Nanobody design against a Pseudomonas Xre/MbcA/ParS-like antitoxin

The target is a Pseudomonas protein containing an antitoxin Xre/MbcA/ParS-like toxin-binding domain, and the binder is a 119-residue nanobody (VHH). All structures and binding changes described here come from computation, not from lab measurements.

Target sequence: MQPEQRNAVALRAAMTVLEQWKASPGQIQDILQIPAGNLDLSQEQLHRISIVLNIHEVLRTVFENPLNVYGFPAMKNDNPFFCGKSPLEVMAQGDMASLQATLKHVESLMNNGGW

Starting nanobody: QVQLQESGGGLVQAGGSLRLSCAASGSLSIVLSSGWYRQAPGKLRELVAAILSSGSTNYADSVKGRFTISRDNAKNTVYLQMNSLKAEDTAVYYCNAYAASGGRFRNYWGQGTQVTVSS

Numbering runs sequentially along each chain rather than by an antibody scheme. The site on the target combines a largely hydrophobic surface (V62, F63, F72, M75, L109, M110) with a polar loop from K76 to N79 and a tail ending in W115. Mutations are always in the nanobody, and each mutant is compared with the parent sequence, meaning the best design up to that point.

1. S54D and Y98F alter two CDRs. S54 in CDR2 hydrogen-bonds to the target backbone at T61 and V62, while Y98 in CDR3 packs against target F72, N77, N79 and L109 and hydrogen-bonds to N77. The mutant underperforms by a wide margin in silico and is dropped. It has no reliable pose. Losing the tyrosine hydroxyl or placing an acid near target E64 could be responsible.

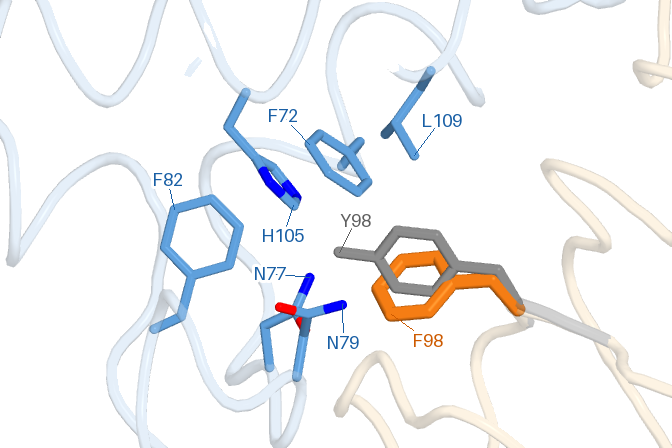
Y98F, laid onto the parent's pose, near target F72, N77, N79 and L109, with the old side chain gray, the new one orange and target residues blue. Only one of the repeated predictions is pictured each time, with dashes for its possible hydrogen bonds; only those that persist from model to model count as bonds in the text.

2. Y98K alone replaces the ring that lies against target F72, N77, N79 and L109. This mutant is expected to be a stronger binder and becomes the parent sequence. K98 trades those contacts for packing on target W115, which binder L32 now touches too. Binder Y37 leaves W115, and S54 loses its bond to target T61. Lysine's long aliphatic stem can lie along an indole ring, which may explain the gain.

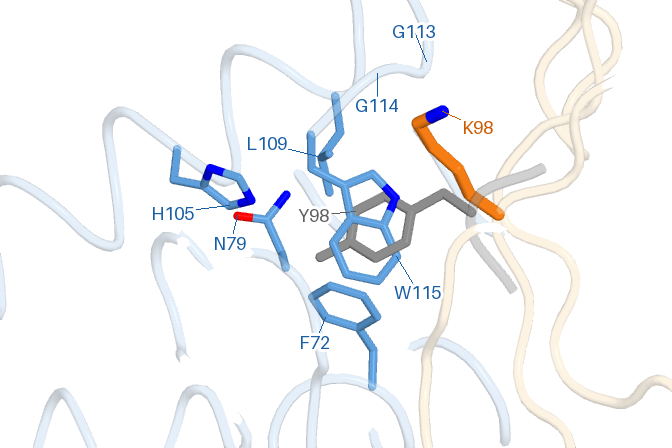
Y98K with target F72, N79, L109 and W115.

3. N58S in CDR2 is paired with R104N in CDR3. N58 only grazes target N111, whereas R104 packs on target K76, forms a salt bridge with D78 and hydrogen-bonds to the G84 backbone. Predicted binding is much weaker, so the parent stays. No dependable complex emerges. R104N is the likelier cause, since asparagine has neither the charge nor the reach of arginine.

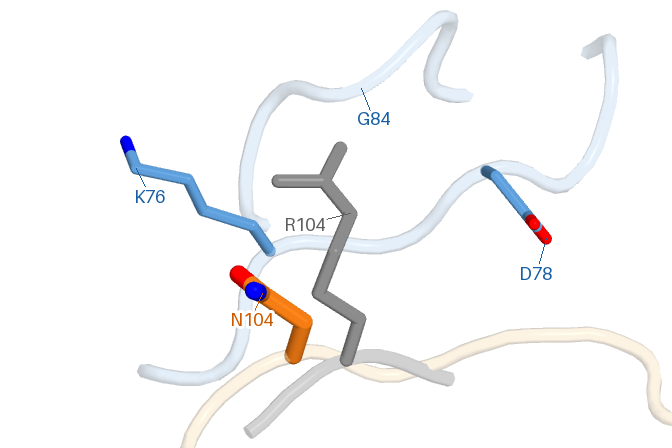
R104N with target K76, D78 and G84.

4. I30N, L52F and K98Y change all three CDRs. I30 in CDR1 rests on target F63, N68, G71 and M75, L52 lightly touches target L109 and M110, and K98 lies on target W115. In silico the mutant falls far short of the parent and is discarded. Its placement is uncertain. A polar amide probably suits the greasy patch under position 30 poorly, though any of the mutations could contribute.

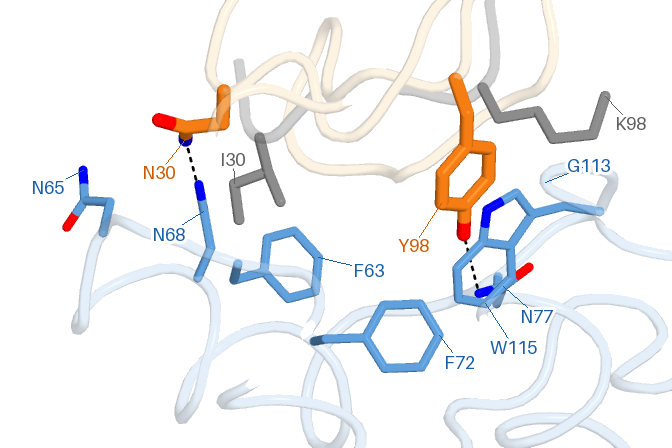
I30N and K98Y with target F63, N68, F72, N77 and W115.

5. L32F enlarges a CDR1 residue that packs on target V62, F63, L109 and W115, and S54G strips the side chain from a residue whose backbone bonds to that of target V62. The result is expected to be a far weaker binder and is not kept. F32 retains its contacts except W115, and G54 keeps the backbone bond. So small a change in contacts does not explain the size of the drop.

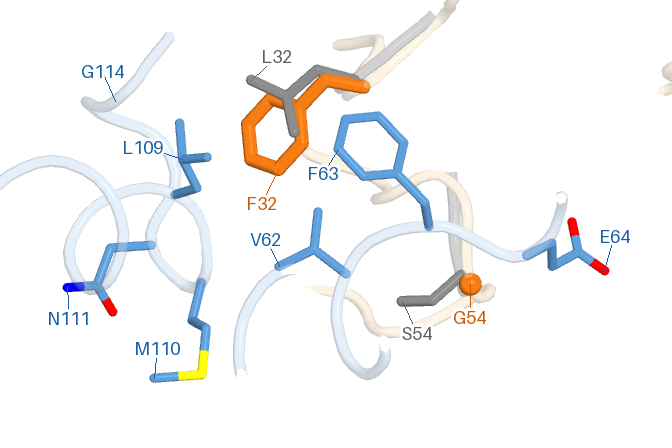
L32F and S54G with target V62, F63, E64 and L109.

6. S53N and S54N replace neighboring CDR2 serines, both hydrogen-bonded to the backbone of target V62. The mutant outperforms the parent in silico, and both mutations carry forward. N53 packs on target F63 and bonds to the E64 backbone. N54 keeps the backbone pairing with V62, packs against it and adds a bond to the T61 backbone. The longer amides plausibly reach more of this exposed main chain, though their separate shares are unknown.

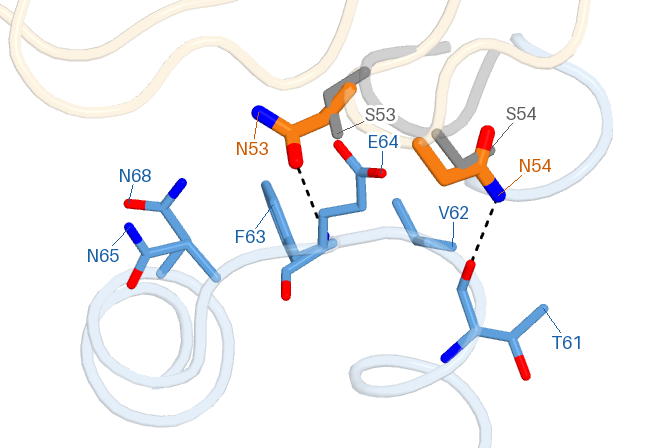
S53N and S54N with target T61, V62, F63 and E64.

7. L52G removes a side chain that packs on target M110, and N107T changes a CDR3 residue lying against target W115. A weaker binder is predicted, and the parent is retained. G52 merely brushes target N112, and T107 hardly reaches W115. Binder N53 and T57 gain hydrogen bonds, but I30 loses target F63, L32 loses L109 and S33 loses its bond to N112. The new bonds apparently cannot make up for the lost hydrophobic packing.

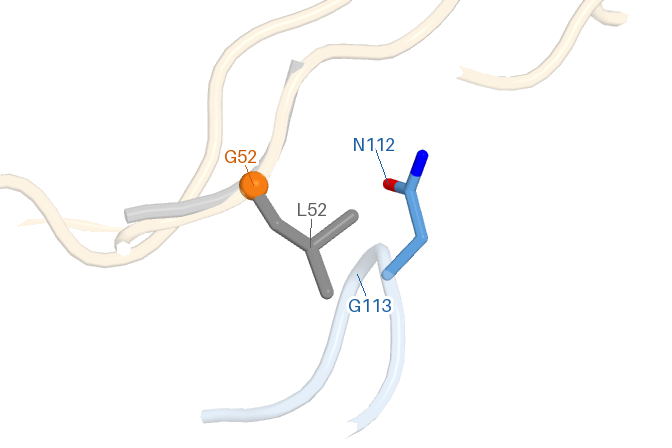
L52G, with the old binder laid onto the new pose, near target N112 and G113.

8. N58H and K98E come next. N58 makes only faint contact with target M110, N111 and N112, and K98 packs on target W115. The pair underperforms badly in silico and is set aside. No convincing pose is found. A carboxylate is probably a poor neighbor for the indole face and the backbone carbonyls of the tail, but the histidine may also be at fault.

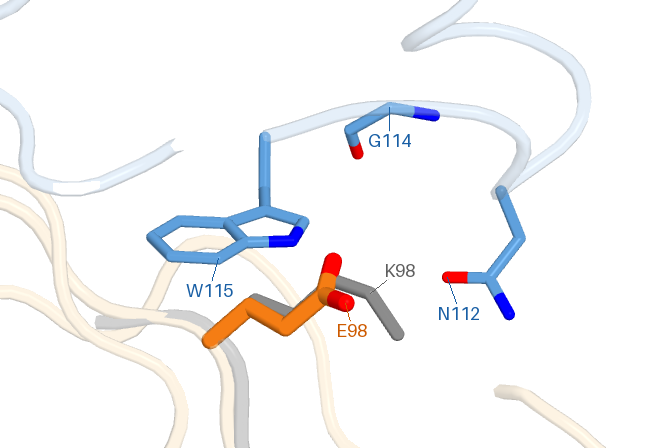
K98E, laid onto the parent's pose, with target N112, G114 and W115.

9. K98Y by itself restores tyrosine in place of the lysine on target W115. The mutant is expected to bind far more weakly, so K98 stays. Y98 hydrogen-bonds to target N77 and packs on N77, N79, L109 and G114, but not W115. Binder L32 gains target F72, among other added packing, while binder S33 and Y37 lose their bonds to target N112. In this background, holding the tail seems to matter more than broader packing.

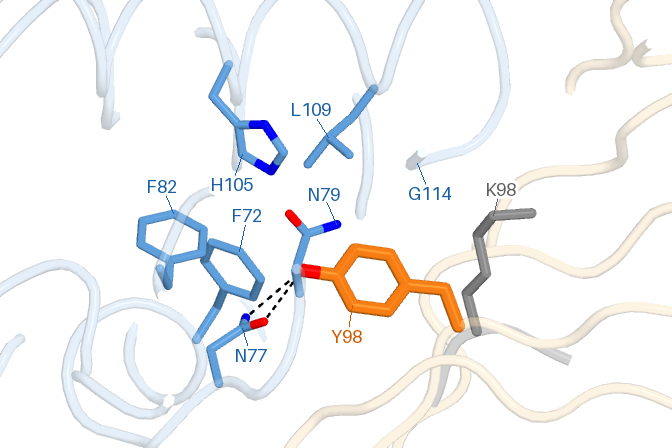
K98Y with target F72, N77, N79, L109 and G114.

10. S33N, R104W and N107V are combined. S33 in CDR1 hydrogen-bonds to target N112, R104 engages target K76, D78 and G84, and N107 packs on target W115. This mutant greatly underperforms in silico, and none of its mutations is kept. The complex cannot be modelled with confidence. As in mutant 3, the arginine that pairs with D78 is gone, and aromatic bulk probably cannot replace its charge.

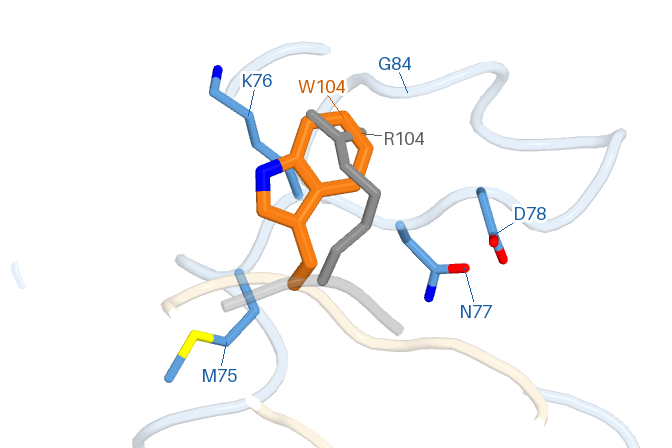
R104W with target K76, D78 and G84.

11. N54S shortens the residue bonded to the target backbone at T61 and V62, while N107R lengthens the one on target W115. Expected binding is weaker, and the parent stands. R107 still packs on W115, but S54 only skims target V62 and E64. Binder N53 and R104 lose their bonds to the target backbone, and L52 leaves target M110. A loosened CDR2 is the likeliest explanation, although N54S is not tested alone.

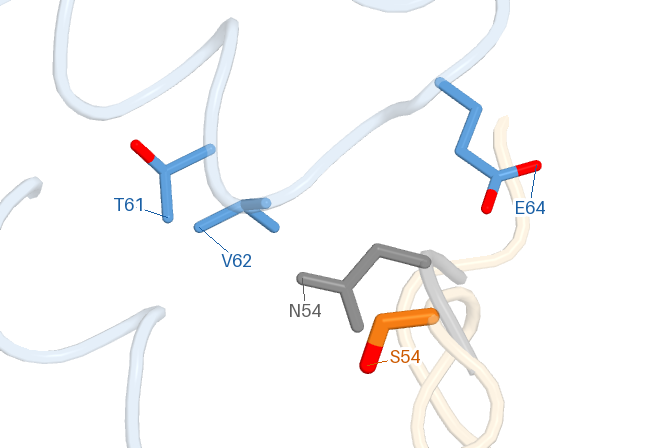
N54S with target T61, V62 and E64.

12. N53S reverts the residue that packs on target F63 and bonds to the E64 backbone, and N107V puts a hydrophobic side chain where asparagine meets target W115. The mutant outperforms in silico and is the new parent sequence. S53 keeps F63 without the E64 bond, V107 packs on W115, and binder F105 loses target M75. K98 gains bonds to the target backbone at N112 and G114. A better-held tail may be the reason, and the amide at 53 appears dispensable.

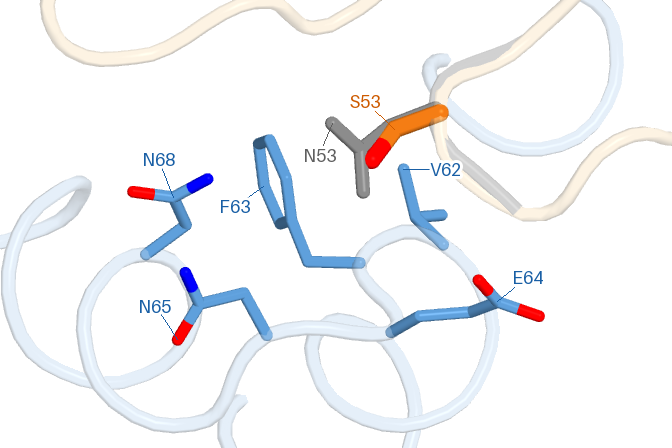
N53S with target V62, F63 and E64.

13. K98Y is applied to this parent, where K98 hydrogen-bonds to target N112 and G114 and packs on W115. A much weaker binder is expected, and the mutation is dropped. Y98 bonds to target N77 and H105 and packs on N77, N79 and L109. Binder L32 exchanges target W115 for F72, and S33 loses its bond to N112. As in mutant 9, the gains elsewhere do not seem to repay releasing the tail.

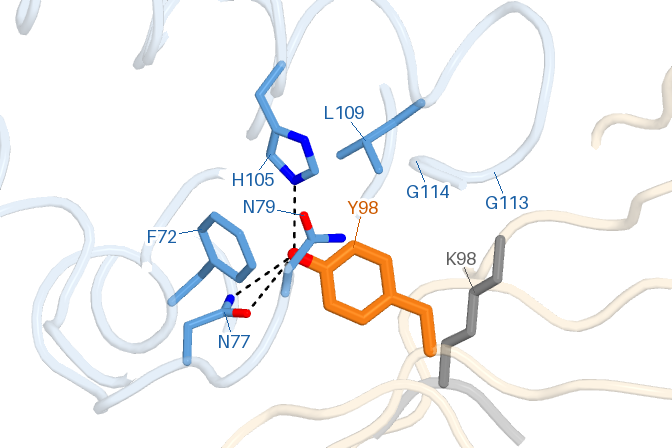
K98Y with target N77, N79, H105 and L109.

14. L32F accompanies K98Y. L32 packs on target F63, L109 and W115, and K98 holds target N112, G114 and W115. The mutant underperforms heavily in silico, leaving the parent unchanged. F32 covers target V62, F63, F72, L109 and G114, while Y98 bonds to N77 and packs on F72, N79, L109 and G114. Neither ring touches W115, which may be why their extensive packing does not help.

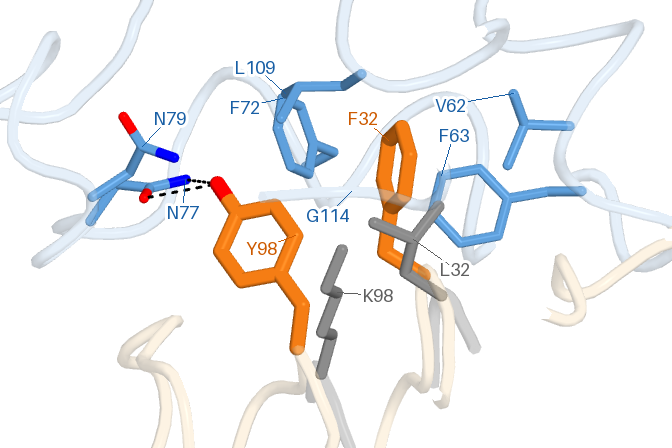
K98Y and L32F with target V62, F63, F72, N77 and L109.

15. L28I, K98Y and V107R are made together. L28 in CDR1 has no persistent target contact, K98 holds target N112, G114 and W115, and V107 packs on W115. The mutant is expected to be a stronger binder and becomes the parent sequence. I28 makes no lasting contact either. Y98 now bonds to target N77 while also packing on W115, R107 lies on W115, and binder S33 bonds to the target G114 backbone. Only L28I and V107R distinguish this from mutant 13, so one or both make tyrosine favorable. Arginine may position the indole within its reach, though R107 is not enough for a gain in mutant 11.

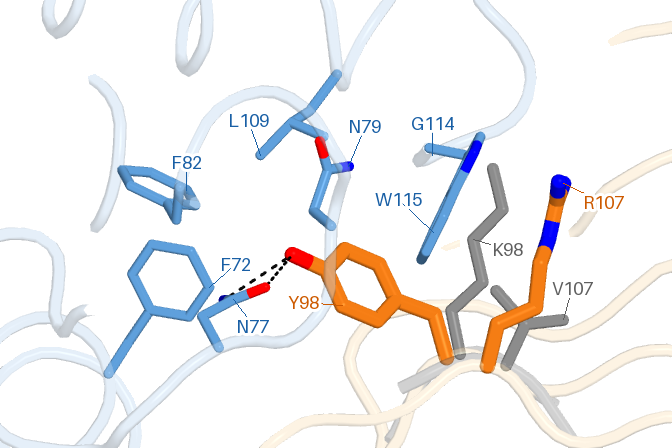
K98Y and V107R with target F72, N77, G114 and W115.

16. R104D reverses the charge of the residue that packs on target K76 and D78 and forms a salt bridge with D78. It underperforms severely in silico and is not carried forward. No trustworthy pose remains. This lone mutation shows the prediction's sensitivity to position 104, probably because an attraction to D78 becomes a repulsion.

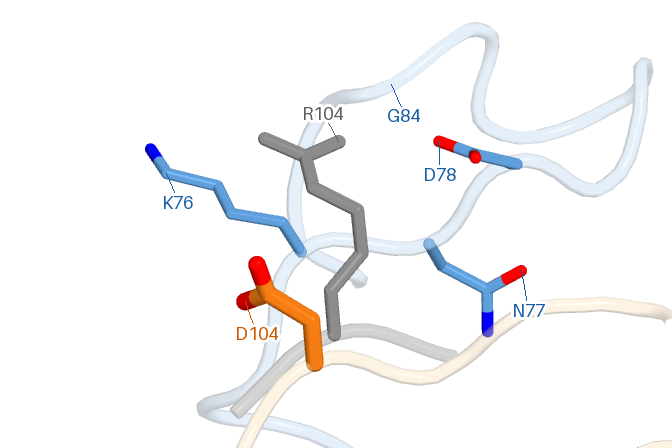
R104D, laid onto the parent's pose, with target K76, N77, D78 and G84.

The best design is mutant 15, which differs from the start by L28I, S54N and N107R. Its interface is modelled with confidence, and it is expected to be a much stronger binder than the starting nanobody.

Final nanobody: QVQLQESGGGLVQAGGSLRLSCAASGSISIVLSSGWYRQAPGKLRELVAAILSNGSTNYADSVKGRFTISRDNAKNTVYLQMNSLKAEDTAVYYCNAYAASGGRFRRYWGQGTQVTVSS

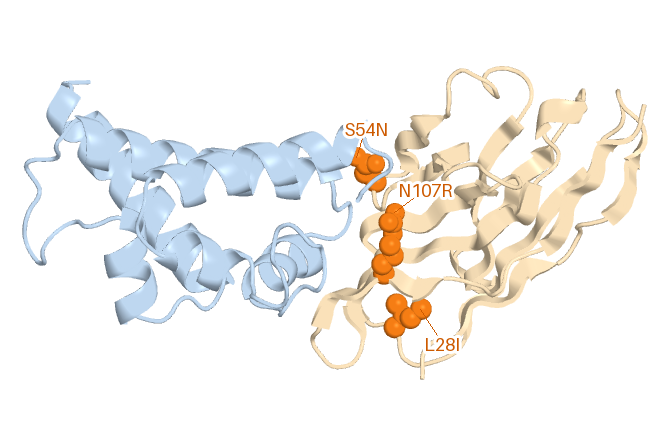
The final complex, with the target pale blue, the binder pale orange and side chains that differ from the start shown as orange spheres.

The predictions favor a binder that holds the target's polar loop, hydrophobic surface and tail together. At the loop, binder R104 and R106 form salt bridges with target D78, while binder F105 pairs with the target backbone and packs on F72 and M75. Every mutant that replaces R104 loses its pose. On the hydrophobic surface, the favored designs keep aliphatic I30, L32 and L52 against target F63, L109 and M110. They also use binder N54 to bond with the target backbone at T61 and V62, with serine sufficient at 53.

At the tail, the predictions favor a residue at binder position 98 that reaches target W115. Lysine does so, as does tyrosine in the presence of I28 and R107, and valine or arginine at 107 supplies further packing on the indole. Acids at 54, 98 or 104, glycine at 52 or 54, asparagine at 30 and phenylalanine at 32 appear only in disfavored mutants and are best avoided, although of these only R104D is tested alone.